A nanobody against ribosomal protein bL21

The target was bL21, a protein of the large subunit of the bacterial ribosome. The site lay mostly across its beta strands and neighbouring loops, where exposed hydrophobic side chains sat among charged ones. All structures and changes in binding described here were computed, and none was measured.

Target sequence: MFAVLKTGGKQYKVAKNDTFAVEKLAAEPGETVQFNDILMLGGDAVTVGVPFVADAAVQAEVVDQFKGPKTISYKKRRRKHSSQRKKGHRQQLTMVRVTEILASGAGKSGVKAAIGAGSAPAAAE

Starting nanobody: QVQLQESGGGLVQPGGSLRLSCAASGDDIEDYNMGWYRQAPGHQRELVAVKIGDDYEYYTESVKGRFTISRDNARKMVYLQMNSLKPEDTAVYYCNARDEDDYNFYYEGDGYWGQGTQVTVSS

Predicted starting complex, target first:
Amino acid sequence: MFAVLKTGGKQYKVAKNDTFAVEKLAAEPGETVQFNDILMLGGDAVTVGVPFVADAAVQAEVVDQFKGPKTISYKKRRRKHSSQRKKGHRQQLTMVRVTEILASGAGKSGVKAAIGAGSAPAAAE
Amino acid sequence: QVQLQESGGGLVQPGGSLRLSCAASGDDIEDYNMGWYRQAPGHQRELVAVKIGDDYEYYTESVKGRFTISRDNARKMVYLQMNSLKPEDTAVYYCNARDEDDYNFYYEGDGYWGQGTQVTVSS
Repeated sequence: MFAVLKTGGKQYKVAKNDTFAVEKLAAEPGETVQFNDILMLGGDAVTVGVPFVADAAVQAEVVDQFKGPKTISYKKRRRKHSSQRKKGHRQQLTMVRVTEILASGAGKSGVKAAIGAGSAPAAAE
Repeated sequence: QVQLQESGGGLVQPGGSLRLSCAASGDDIEDYNMGWYRQAPGHQRELVAVKIGDDYEYYTESVKGRFTISRDNARKMVYLQMNSLKPEDTAVYYCNARDEDDYNFYYEGDGYWGQGTQVTVSS
């Protein structure tokens, strides 16, 4: 069984035990998080969301937090020279490994939602 | 576009070492996340290691501590140093290049692939 999830404005096709990276999440390595925005479930049967499959989720363990490479402008220069600019910025990323795909029961799982670090509430004191 | 060609595979005894090479032609490789994958008979292709930019490496658990991925952007080369080889490392090894913003490593639809090099670990 596989799922297509949406997070950070991107879509990811994933199966159990797959490893992938997303925009930085408000979570620490070793924690399990749940992606609730499931566009479809596939495999033996297909379920397509409108826009999301109700009560479905992908659960994943956070593996690492890291920075991606710098923005690369030379490849885009060949297609669109007027957009060339040099950036020192590196995207912050979270590496995760899929532990489970839930076709239902997401609301009762007890696993916290995968929330982007930029969307997380300020830490309580 | 980039074209990839692997070399350095062969037959090795358990506990031995091999160094795989991946030569790229076409585009420069600094714009890509470079990876090594392997496929044993009767199994799906699996991620072995990925080099994200110059600073970050991910290894699948079964090879962590034994394999080292590296890249030489100036020479357009990617390497996999494989130490302490085991019979379960027997597979065809593939070099892969994905755009720098492609982090869905098990999604097979994107990127550039080499033709593969056979690694056999056997007495």

In the starting model, the nanobody's CDR2 placed I52 and Y56 against target F66, with Y56 also hydrogen-bonded to target D64. Binder D55 formed a salt bridge with target R90, and binder Y58 lay over target T19 and M95. In CDR3, Y103 paired its backbone with that of target A21 and leaned on target L93, while binder F105 rested against target M95.

The first variant combined G53→Y, Y56→L and Y58→E in CDR2, and its predicted affinity was far lower than that of the start. Binder G53 had only grazed target P69, but the tyrosines had supplied ring surfaces and hydrogen bonds to target D64 and T19. Losing these may have mattered, though the variant could not be placed reliably on the target.

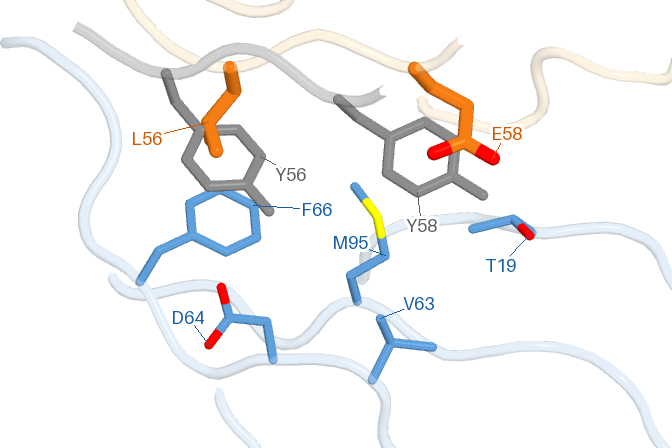
Y56→L and Y58→E near target T19, D64, F66 and M95, with old side chains in gray, new ones in orange and target residues in blue. Dashes in these pictures mark polar contacts in a single prediction; only those that persist from model to model count as bonds in the text.

Together, N104→V and Y106→G in CDR3 were predicted to improve binding greatly. Valine gave up the asparagine's hydrogen bond to the backbone of target K13, but kept contact with target Y12 and reached F20, an aromatic setting suited to a small hydrophobic group. Glycine shed most of the tyrosine's contact with target D18 and T19. Nearby, binder F105 gained a main-chain hydrogen bond to T19, suggesting that the slimmer loop fitted the target strand better. Binder Y58 lost its hydrogen bond to T19 and picked up target V63, and binder D101 lost its bond to target K10. This variant became the current lead.

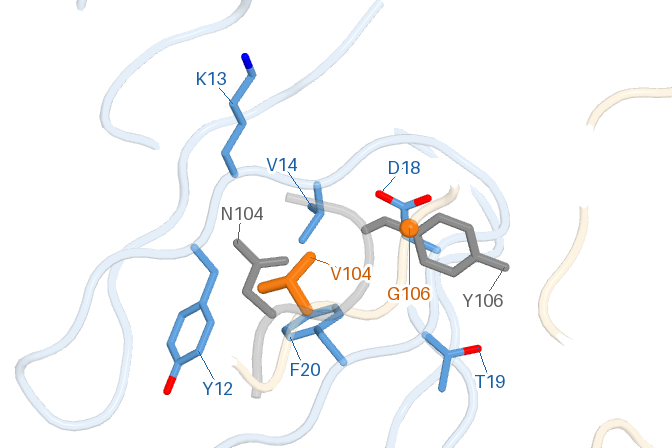
N104→V and Y106→G beside target Y12, K13, D18, T19 and F20.

Pairing Y58→K in CDR2 with V104→I in CDR3 gave a variant far inferior to the current lead by the score. Lysine retained target V63 but lost T19 and M95, while isoleucine met target Y12 and F20 just as valine had. The nanobody also shifted on the target, perhaps in response to the new charge or the extra bulk.

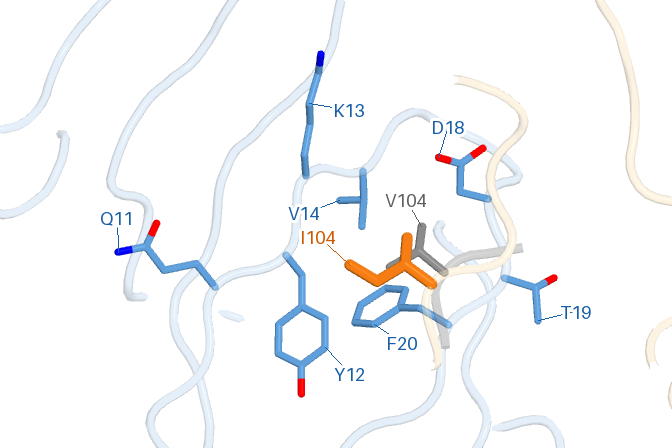
V104→I with target Y12, K13, V14 and F20.

With D55→N, Y103→I and V104→K, predicted affinity was much lower. No dependable binding orientation emerged, so only the old contacts offered clues. The substitutions neutralized the partner of target R90, removed the ring beside target A21 and L93, and put a charge where valine had met target Y12 and F20.

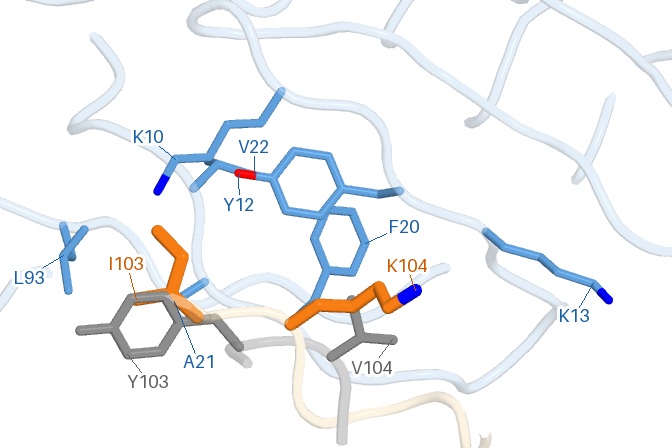
Y103→I and V104→K near target Y12, F20, A21 and L93.

The combination of D55→V, Y58→D and G106→Y was predicted to impair binding severely, and the geometry of its complex was uncertain. Valine could not maintain the salt bridge to target R90, aspartate was probably a poor neighbour for hydrophobic target V63 and M95, and tyrosine restored the bulk beside target D18 and T19.

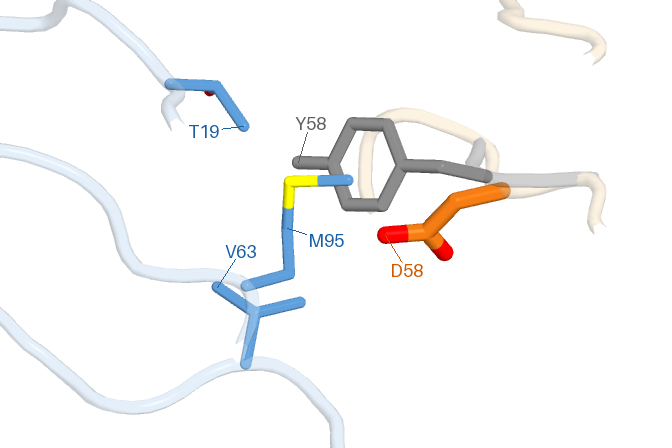
Y58→D, overlaid on the earlier design's pose, with target T19, V63 and M95.

A variant carrying Y58→L and G106→T was inferior by the score. Leucine held on to target M95 but no longer reached T19 or V63, while threonine came up against target D18. Either the lost contacts or the added side chain could have been responsible.

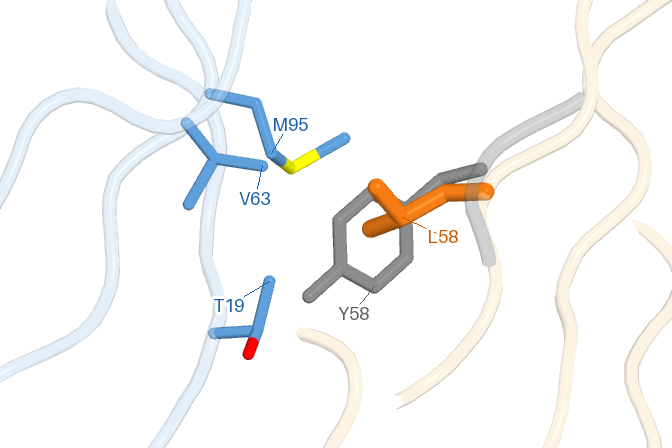
Y58→L beside target T19, V63 and M95.

Predicted affinity was higher with D31→Y in CDR1, Y58→S in CDR2 and Y107→P in CDR3. The contacts did not explain this. Binder position 31 went from brushing target K76 to having no lasting partner, serine gave up most of the tyrosine's contact with target T19, V63 and M95, and position 107 still only skimmed target D18. Proline may have stiffened the loop, but its effect was not isolated. A ring at 58 was evidently dispensable in this combination, and all three substitutions passed into the current lead.

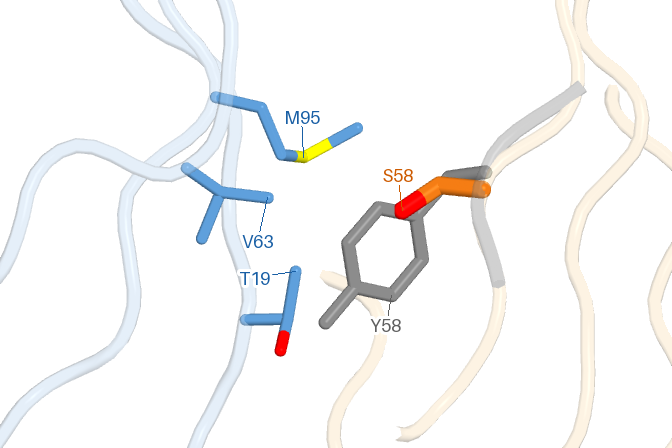
Y58→S with target T19, V63 and M95.

Next, S58→H and G106→V were predicted to impair binding. Histidine restored contact with target T19 and M95, valine met target D18, and binder Y31 reached target I72, while binder I52 lost a contact with target P69 that was present in the current lead. The added contacts may have come at the expense of how the loops sat overall.

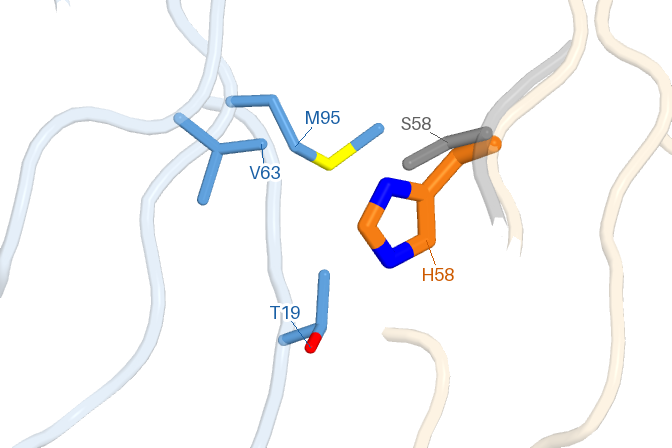
S58→H near target T19, V63 and M95.

On its own, E30→D in CDR1 left predicted affinity essentially unchanged. The glutamate had no consistent partner, and the shorter aspartate only grazed target I72 and K75, as might be expected of a conservative change at the rim of an interface. It was not carried forward.

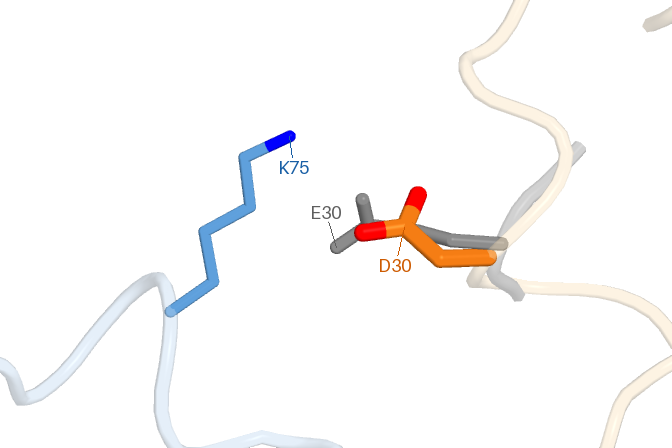
E30→D beside target K75.

The variant with Y56→R, F105→Y and G106→T was far inferior by the score and had no well-defined placement. Arginine could in principle have paired with target D64, but it removed the ring that lay against target F66. The other substitutions added a hydroxyl near hydrophobic target M95 and a side chain near target D18, so the cause remained open.

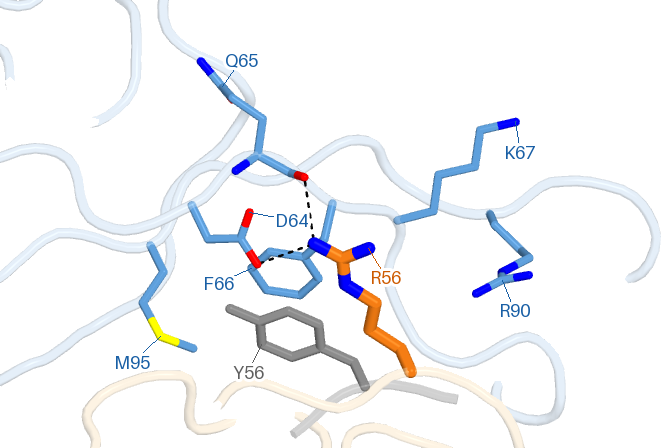
Y56→R among target D64, F66, K67 and R90.

Introducing I52→F, Y56→N and F105→P made predicted affinity far lower, with no trustworthy model of the complex. The first two altered both of the side chains that had covered target F66. Proline, which lacks a backbone amide hydrogen, may also have disrupted the main-chain pairing between binder position 105 and target T19.

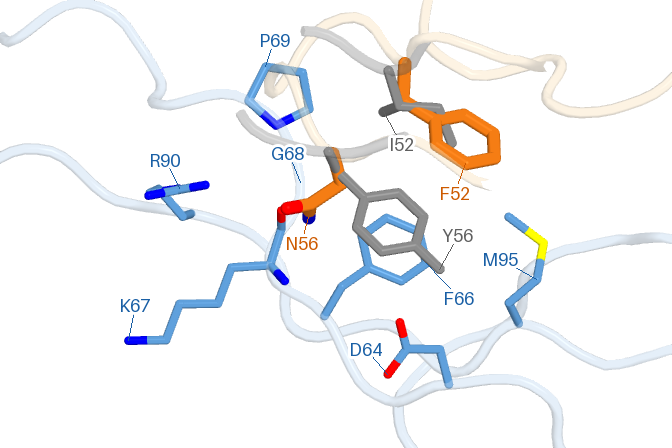
I52→F and Y56→N, overlaid on the earlier design's pose, with target D64, F66 and P69.

In CDR3, V104→Y with G106→Y was predicted to impair binding strongly. The tyrosine at 104 lay against target Y12 but lacked the valine's contact with F20, and the one at 106 engaged target D18 and T19 no more than glycine had. This stretch of the loop seemed poorly suited to large rings.

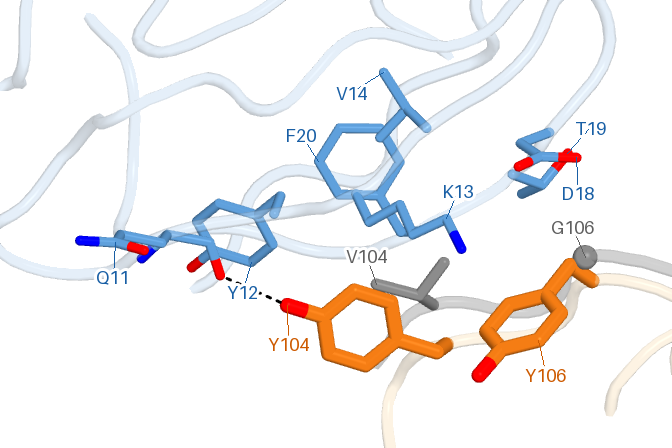
V104→Y and G106→Y near target Y12, D18, T19 and F20.

Further along CDR3, the single substitution G111→S was superior by the score. Neither glycine nor serine made persistent contact with the target, so the interface offered no direct explanation. Serine allows fewer backbone conformations and may have steadied the base of the loop. It was kept in the current lead.

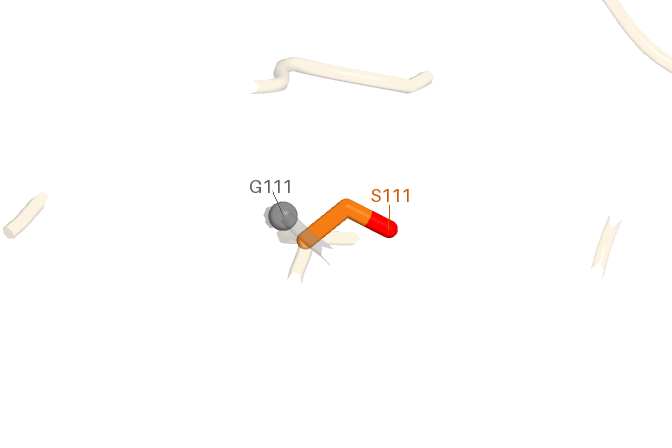
G111→S, with no target residue close enough to be drawn.

Predicted affinity was much lower after F105→L alone. Leucine preserved the main-chain hydrogen bond to target T19 and still touched T19 and M95, but binder I52 lost its contact with target P69. The local contacts hardly accounted for so large an effect. Possibly the broad, flat ring filled the space better and helped to set the nanobody's angle.

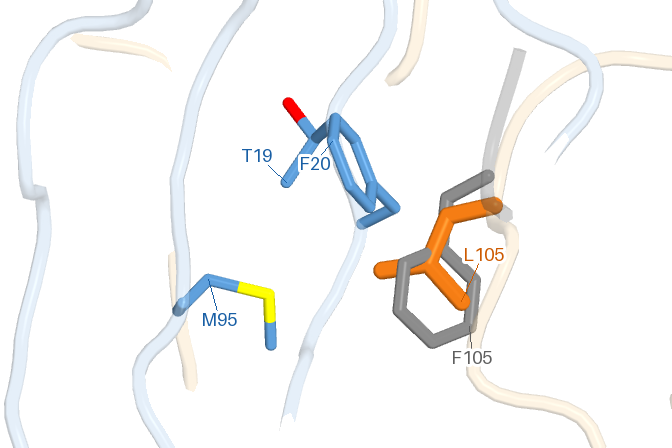
F105→L beside target T19, F20 and M95.

Combining I52→T, D55→E and F105→Y was predicted to impair binding greatly, and the bound arrangement could not be established. Threonine offered less hydrophobic surface to target F66 and P69, glutamate lengthened the partner of target R90, and tyrosine added a polar group near target M95. Any of these modest changes might have spoiled the fit.

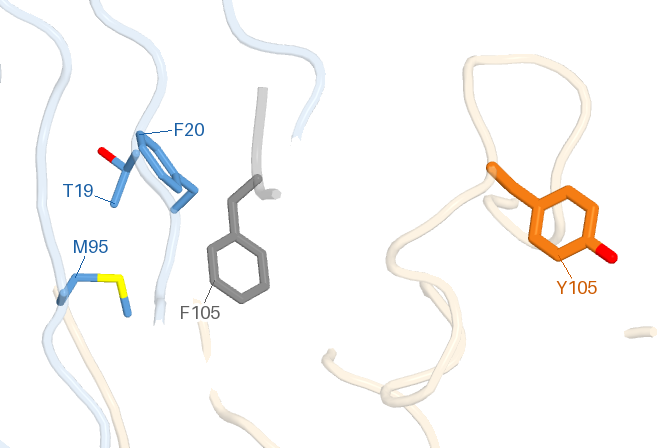
F105→Y, overlaid on the earlier design's pose, with target T19, F20 and M95.

By the score, a variant with E30→Q, I52→N and D55→Y was far inferior. It found no convincing position on the target. Since binder E30 had lacked a regular partner, the likelier causes were the polar asparagine facing target F66 and P69 and the loss of the charge opposite target R90.

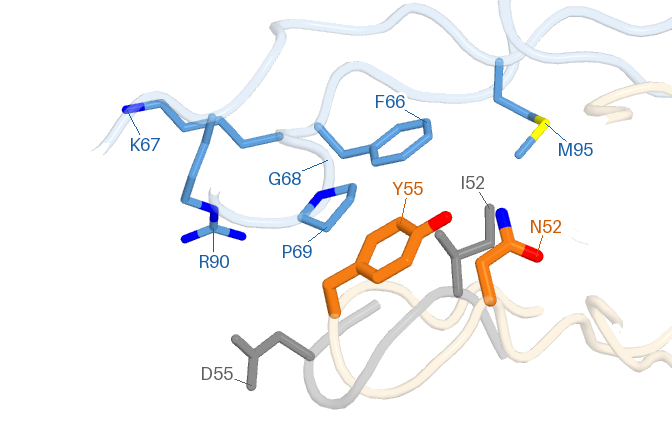
D55→Y and I52→N near target F66, P69 and R90.

G106→F, made by itself, gave a far lower predicted affinity. Glycine had only skimmed target D18 and T19, whereas phenylalanine pressed against D18, whose charged side chain is a poor match for a hydrophobic ring. Taken with the earlier tyrosine, threonine and valine variants, this suggested that the loop lay best along the target strand with no side chain here.

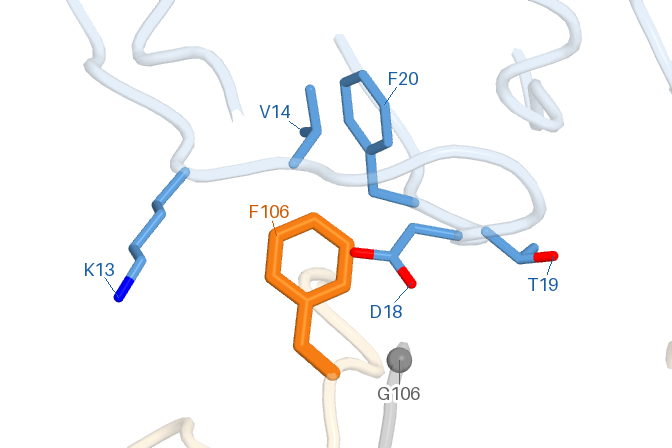
G106→F with target K13, D18, T19 and F20.

The substitutions Y56→K, S58→G and G106→D were together predicted to impair binding heavily, leaving the complex too uncertain to read. Lysine removed the aromatic ring beside target D64 and F66, glycine may have loosened CDR2, and aspartate would have brought a like charge close to target D18.

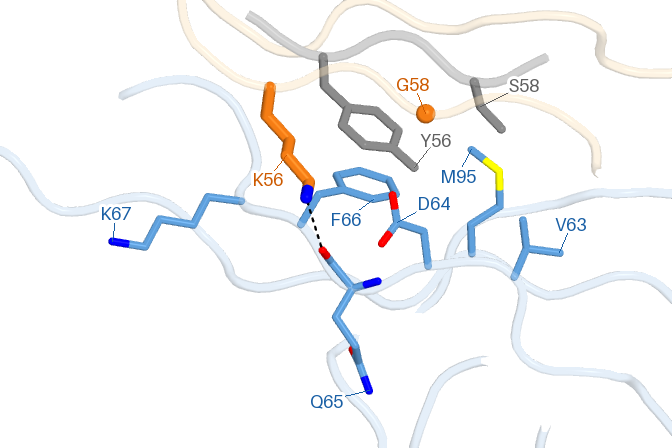
Y56→K and S58→G near target V63, D64, F66 and M95.

The best design overall carried D31→Y, Y58→S, N104→V, Y106→G, Y107→P and G111→S. Its predicted affinity was far higher than that of the start, and its interface was modelled with confidence.

Final nanobody: QVQLQESGGGLVQPGGSLRLSCAASGDDIEYYNMGWYRQAPGHQRELVAVKIGDDYESYTESVKGRFTISRDNARKMVYLQMNSLKPEDTAVYYCNARDEDDYVFGPEGDSYWGQGTQVTVSS

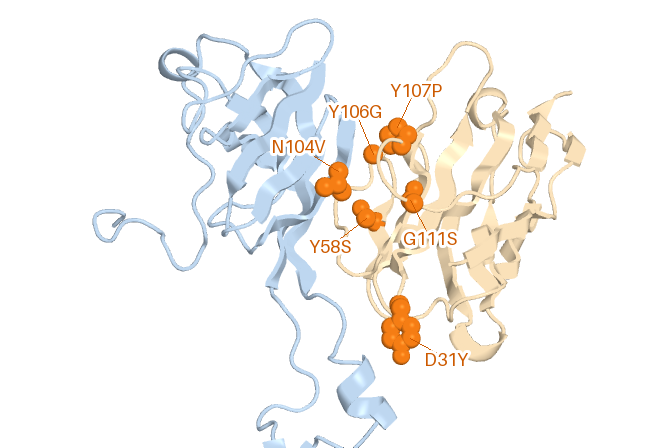
The whole final complex, with the target in pale blue, the binder in pale orange and the side chains that differ from the start as orange spheres.

Against this target, the predictions favored a CDR3 that ran closely along a target strand, with the backbones of binder Y103 and F105 hydrogen-bonded to target A21 and T19. They favored a compact valine at 104 against target Y12 and F20, phenylalanine at 105 against target T19 and M95, and glycine at 106. Single substitutions supported the last two choices, as well as serine at 111, away from the interface. Framework L47 added a contact with target T19.

In CDR2, the favored arrangement was hydrophobic I52 against target F66 and P69, acidic D55 opposite target R90, and Y56 offering a ring to target F66 and a hydrogen bond to target D64. These were only ever changed in combinations, so their separate weights remained unknown, as did that of the small serine at 58. The changes to avoid, by these predictions, were disturbing that CDR2 trio, placing bulk or charge at 104, replacing the phenylalanine at 105, and adding a side chain at 106, even one that made a new contact.